# Mutating a minibinder against a HicB-like antitoxin

The target was the HicB-like antitoxin of toxin-antitoxin system domain-containing protein from Alphaproteobacteria.

Target sequence: MKPYIVIVHKDEHSAYGMSFPDAPGCFSAADEIDDIFAMAAEALEGWTEAMIEFGDPLPTTRDLSDIKADPKWADSFEDAELVIALPAPRPELIQQAA

Starting binder sequence: SKKARKWEKKLAKAIMEDFEEMVERLKRLNPEDAEEIEEVVEELEEEIEEIIEEKVESLEEKKYISGVLYEAIKVVLKELRERGIEVKLRPQ

In silico complex, binder last:
């Protein structure tokens, strides 16, 4: 499964905001740049758990070029501070956390 | 700040669009009930928008949003059930 693309934005006086084009309804924020990856991973894990609980199949992840061509997301890349690729969570590893 | 609220509005709009896509999928899975589903979503639009906006406004404290579409669709499912309509959430 291809990684999830994460679009990271920052206004001058705000936290880093994160959106996940291939994970509908998943969003995150980080106060510091050092926290971006950890907060994005936690959000994606929570989203994956919610999708499994709801019983929806996980959507297929897309290539970056296809997401950039999507009119829903194209403008988000123009204003992005960062774009990162995040590995898909593995459900068995989520269950190992006691 | 006004700039923080600007991206919050973009975020709420994106979540609403994702919710609309989820509703379209629900209608495809339940073609005999598609008109009632659409009617209920239209009737509940303001309540759904409030749910989404409250989640976005809470982002500063919670640091992420991960289940908002599930919370929103549950409101629609509850109303449909009160009307005696049970819908499929995934293919059989």

All structures here were predicted, and every statement about binding rests on computed assessments of their interfaces rather than on measurement.

## K to R at position 3, L to D at 59, Y to W at 64, L to W at 69

With these four mutations in the starting binder, computed binding went down. Neither sequence had a reliable predicted placement on the target, so no contacts could explain the drop. The starting design remained the baseline.

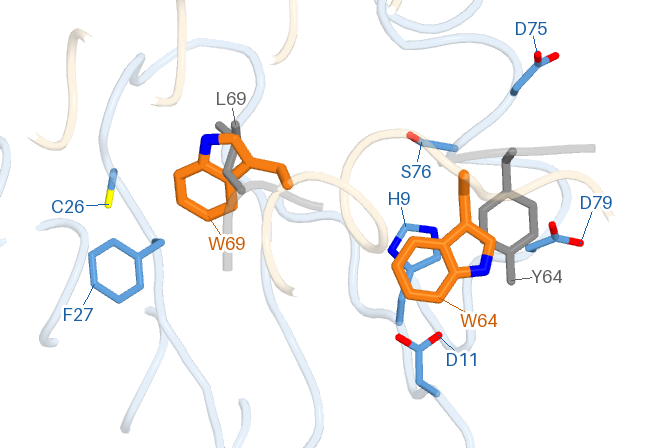
Y to W at position 64 and L to W at 69 near target C26 and F27, with the old binder superposed on the new pose, old side chains gray, new ones orange and target residues blue. Here and below, any dashes link polar atoms that lie close in one sampled model; the text counts only contacts that most of the models share.

## D to S at position 18, I to V at 65

Shortening these side chains, in the binder's first helix and a loop respectively, lowered computed binding. The pose was still uncertain, leaving the cause unknown.

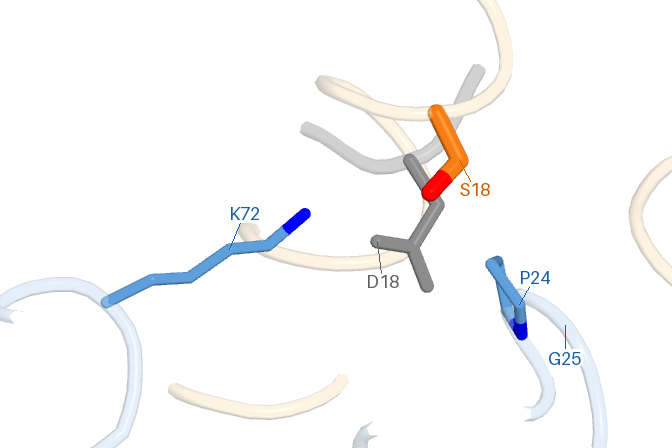
D to S at position 18, with target P24, G25 and K72.

## L to V at position 11, D to I at 18

Computed binding fell with this pair of first-helix mutations. Both introduced beta-branched residues, which helices tend to disfavor, but there was no dependable complex to interpret.

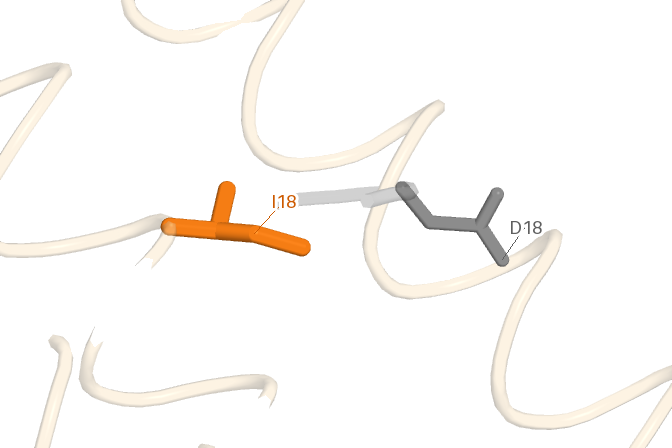
D to I at position 18, with the old binder superposed on the new pose and no target residue near enough to draw.

## K to R at position 3, S to D at 66

This pair of loop mutations sent computed binding down. The variant did not dock convincingly, so the added negative charge could not be tied to any target residue.

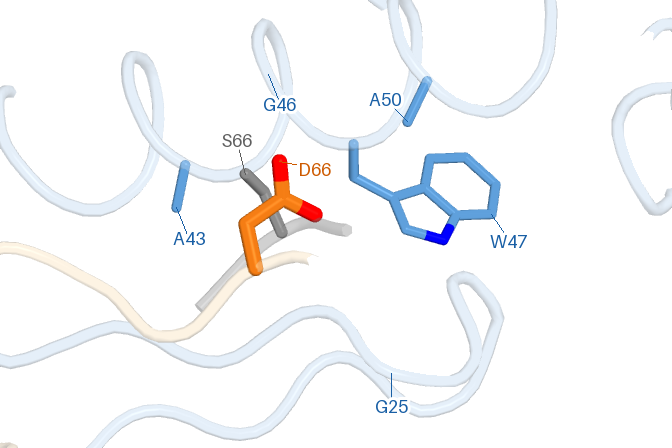
S to D at position 66, with target A43, G46 and W47.

## K to W at position 63, S to Q at 66

Computed binding declined when both loop residues were enlarged. Again there were no trustworthy contacts to read, and the starting design stayed the baseline.

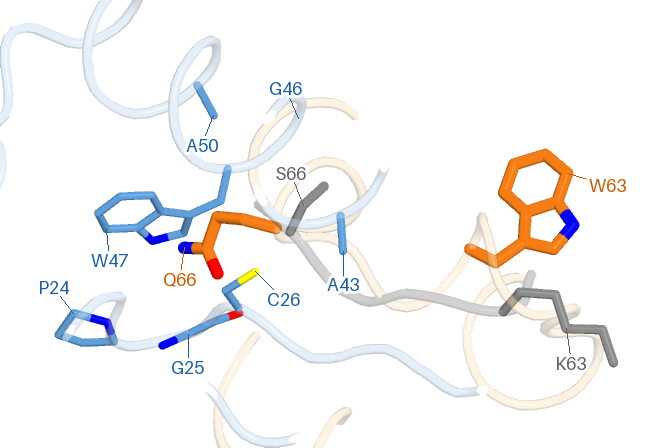
S to Q at position 66 and K to W at 63, with target G25, A43 and W47.

## Y to P at position 64

With proline replacing this loop tyrosine, computed binding went up sharply. The binder now had a well-defined pose, in which P64 rested against target S28 and the helical residues E42 and A43. Proline is compact and restricts the backbone, so it may have both fitted this surface and held the loop in a useful shape. This variant became the baseline.

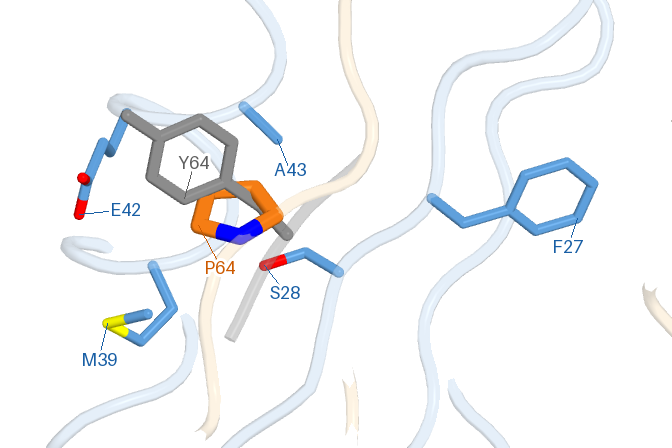
Y to P at position 64, with target S28, E42 and A43.

## K to L at position 3, R to T at 90

Removing these positive charges near the binder's ends brought a large rise in computed binding. Binder K3 had grazed target E12 and H13, and L3 only brushed S14, A15 and A29. Binder R90 had packed against target G55 and hydrogen-bonded to its backbone, whereas T90 made only glancing contact with G55 and D56.

The gains lay in neighboring residues. Binder S1 made a backbone hydrogen bond to target D31, K2 paired backbone to backbone with target A15, and A4 met target K10, although P64 left target S28. A better-seated N-terminus plausibly explained the rise, but neither mutation was tested alone. Both entered the baseline.

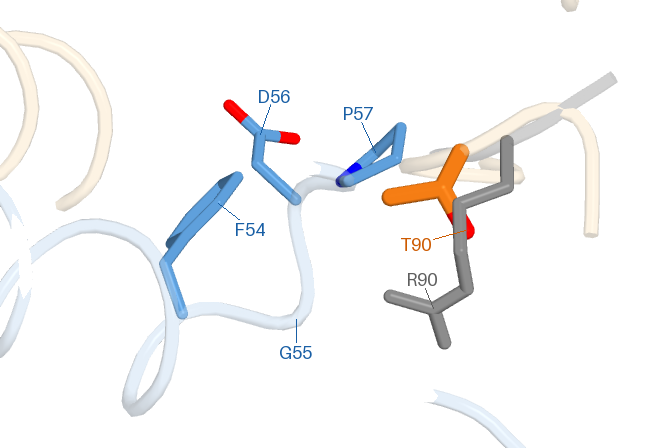
R to T at position 90, with target G55 and D56.

## K to P at position 2, S to A at 66

These loop mutations left computed binding essentially unchanged. Binder P2 preserved the backbone bond to target A15, which evidently did not require lysine. Binder A66 still lay against target G46 and W47 but lost serine's hydrogen bond to the A43 backbone, suggesting that a snug fit mattered more than the hydroxyl. The baseline was retained.

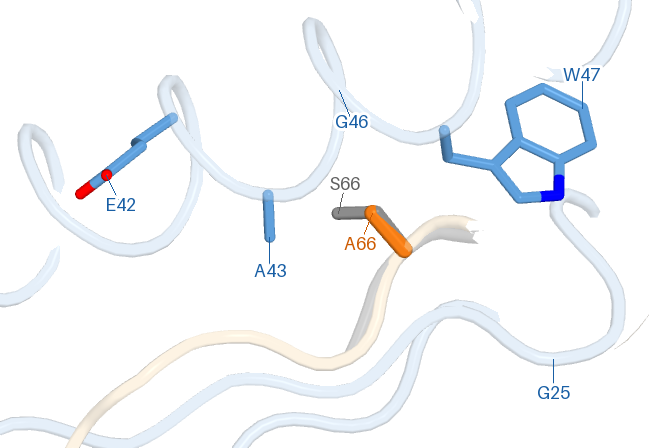
S to A at position 66, with target A43, G46 and W47.

## L to I at position 69

Computed binding held about level when isoleucine replaced this leucine in the binder's third helix. Leucine had covered target P24 and G25, while isoleucine reached only G25. This loop surface apparently tolerated either hydrophobic shape, and the baseline kept leucine.

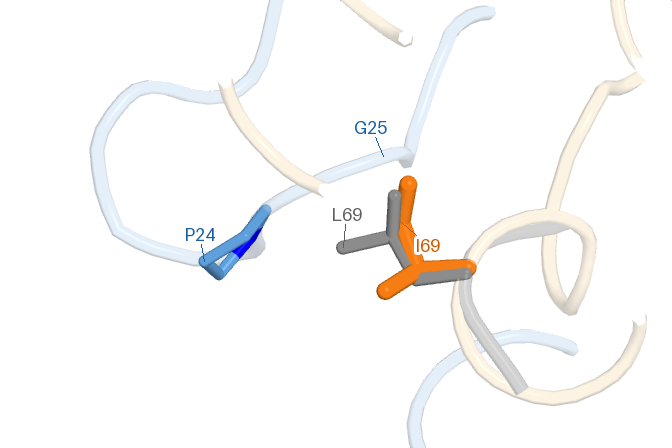
L to I at position 69, with target P24 and G25.

## R to D at position 25, P to M at 64

Together these mutations drove computed binding far down, and the pose became unreliable. Binder R25 had formed a salt bridge with target D56, which aspartate would be expected to repel. Methionine also replaced the rigid proline that had sat against target M39, E42 and A43. Either change could have been responsible, and neither was kept.

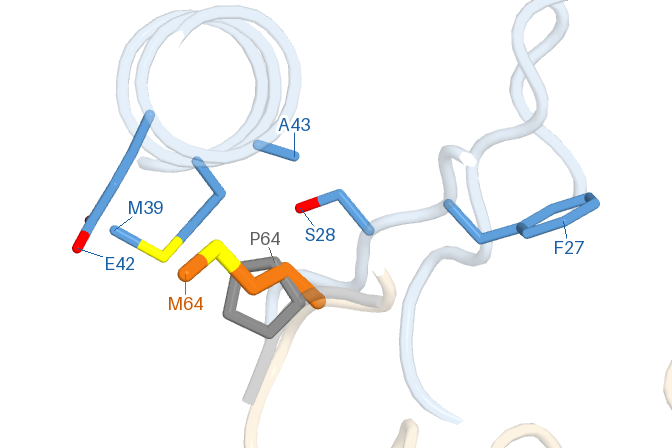
P to M at position 64, with target M39, E42 and A43.

## S to L at position 66, G to M at 67

Computed binding dropped steeply with these larger residues, and no credible pose remained. In the baseline, binder S66 nestled against target A43, G46 and W47, while G67 skimmed target A50. The binder loop probably ran too close to this target helix to accommodate the combined bulk.

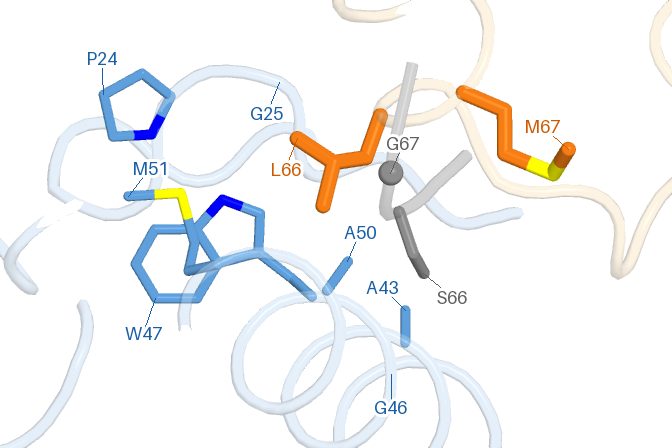
S to L at position 66 and G to M at 67, with target G46, W47 and A50.

## Y to H at position 70

Histidine in place of this third-helix tyrosine made little difference to computed binding. It gave up packing against target D56 but kept the hydrogen bond to it, along with contacts to A50, M51 and F54. Both rings offer a flat face and a polar group, which seemed to suit a hydrophobic patch edged by an acid. Tyrosine stayed in the baseline.

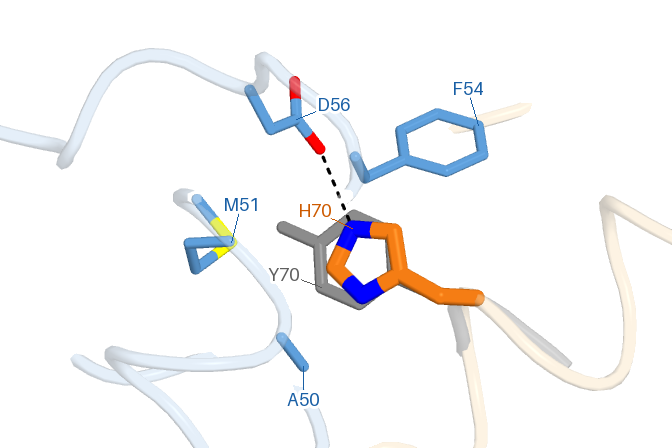
Y to H at position 70, with target A50, M51, F54 and D56.

## L to F at position 59

Phenylalanine at this second-helix position cut computed binding severely. Like leucine, it lay on the target strand at F27, S28 and A29, but binder S1, K2 and A4 lost their contacts with target D31, A15 and K10. New contacts from binder K74 to target F54 and from T90 to target P57 did not compensate. The larger ring may have dislodged the N-terminus, and it was not carried forward.

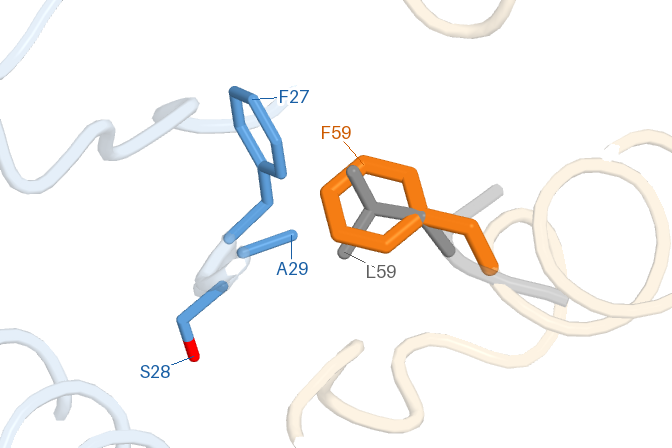
L to F at position 59, with target F27, S28 and A29.

## S to V at position 1, I to M at 15

A large fall in computed binding followed these mutations. Binder V1 lost the backbone bond that serine had made to target D31, while M15, like isoleucine, packed on target F27. Binder A4, R5 and W7 also lost interactions with target K10, D11 and S19. Although binder K10 gained a salt bridge to target D79 and A14 packed on F27, loosening of the N-terminal region seemed to dominate. The baseline stood.

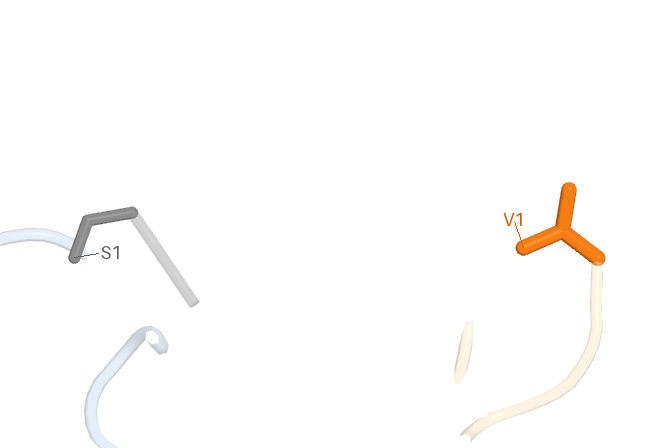
S to V at position 1, with the old binder superposed on the new pose and no target residue near enough to draw.

## A to P at position 4, W to F at 7, K to R at 10, A to L at 14

Computed binding went up with these four mutations. Binder A4 had touched target H9, K10 and D11, whereas P4 left D11 and extended over S14 through G17. In the first helix, F7 gave up tryptophan's hydrogen bond to target S19, kept H9, G17 and M18, and added F27.

Binder K10 had lacked a persistent partner, but R10 lay against target D75 and formed a salt bridge with D79. Binder L14 packed against target F27, K72 and W73, where alanine had only grazed F27. Broader hydrophobic coverage and the new charge pair plausibly outweighed a lost salt bridge between binder E21 and target K72. The four entered the baseline together, their individual contributions unresolved.

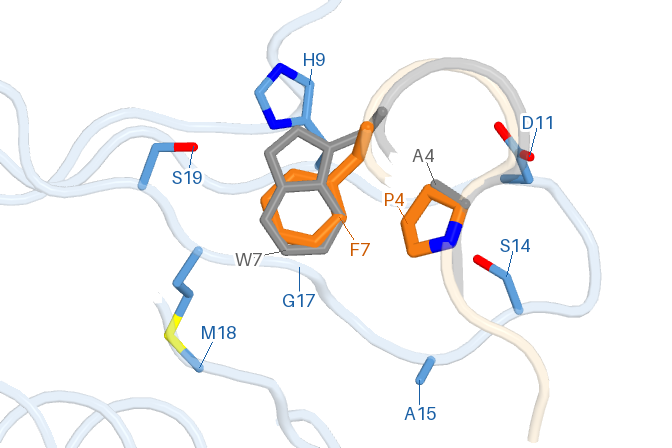
A to P at position 4 and W to F at 7, with target H9, A15, G17 and S19.

## L to Q at position 11, R to K at 25, P to D at 64, V to T at 68

This set pushed computed binding far down. Binder Q11 still touched target F27, and K25 kept the salt bridge to target D56. However, D64 lost proline's packing on target M39, E42 and A43 and only brushed G46, perhaps repelled by E42. Binder T68 lost valine's contact with target G25, and I65 lost its backbone pairing with target F27. Polar replacements appeared to have unseated this stretch despite gains elsewhere, though no single mutation could be blamed. None was kept.

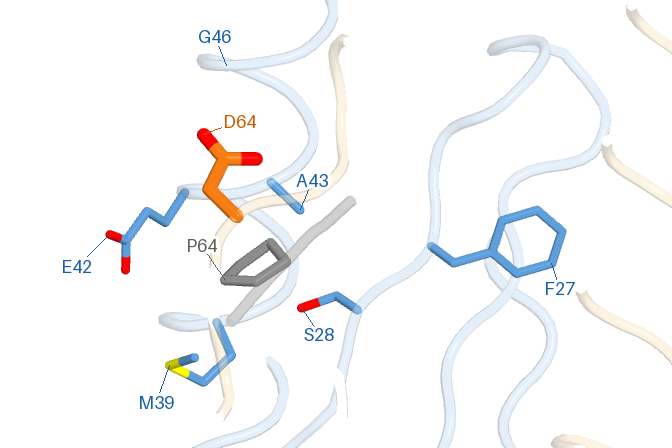
P to D at position 64, with target M39, E42, A43 and G46.

## R to P at position 10, L to I at 69, Y to F at 70, L to I at 89

Computed binding was much lower with this combination. Binder P10 lost arginine's contacts with target D75 and D79. Proline may also have distorted the first helix, since binder P4 slipped off target A15 and Y16, and F7 off H9. Binder F70 gained target W47 but lacked the hydroxyl that had bonded to D56. Binder I69 kept target P24 but lost G25, and I89 stayed on target F54. Positions 10 and 70 were the likeliest causes, but the variant could not separate them, and the baseline was unchanged.

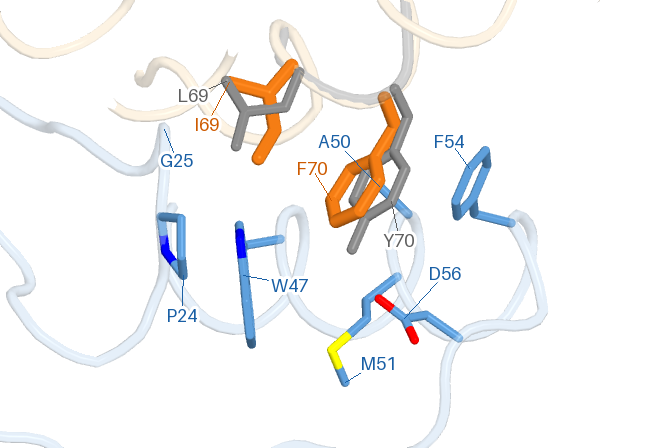
Y to F at position 70 and L to I at 69, with target P24, W47, F54 and D56.

## The best design and what the target favored

The best design carried L3, P4, F7, R10, L14, P64 and T90. Its computed binding was far above that of the start, and its interface was predicted with confidence.

Final binder sequence: SKLPRKFEKRLAKLIMEDFEEMVERLKRLNPEDAEEIEEVVEELEEEIEEIIEEKVESLEEKKPISGVLYEAIKVVLKELRERGIEVKLTPQ

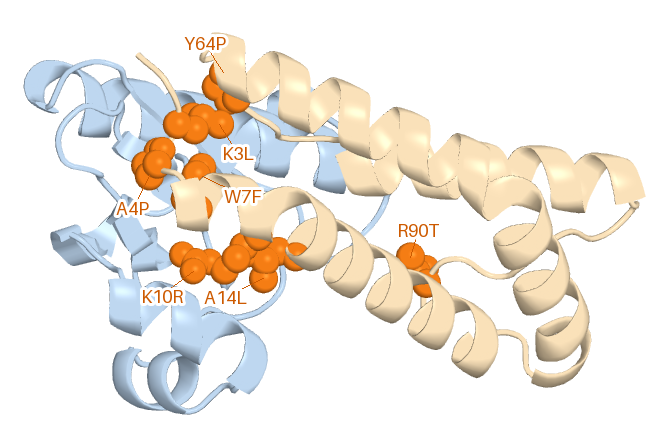
The whole final complex, with the target pale blue, the binder pale orange and side chains that differ from the start as orange spheres.

The predictions favored hydrophobic coverage of target F27, supplied by binder F7, L11, L14, I15, L59 and I65. The clearest single gain came from proline at binder position 64, against the target helix at M39, E42 and A43, with small residues following at 66 and 67. Binder position 69 accepted leucine or isoleucine. Position 70 accepted tyrosine or histidine, rings that could bond to target D56 while joining binder I73, L77 and L89 on target F54.

The favored models also seated the binder's N-terminus through backbone bonds to target D11, A15 and D31, with P4 packed alongside. Complementary charges surrounded the hydrophobic contacts: binder K6 and R10 paired with target D79, R25 with target D56, K62 with target D31, and D18 with target K72.

The predictions argued most directly against phenylalanine at binder position 59 and tyrosine at 64. With less certainty, because the mutations came in groups, they disfavored added bulk at 66 and 67, acids at 25 or 64, proline at 10, and changes that loosened the N-terminus.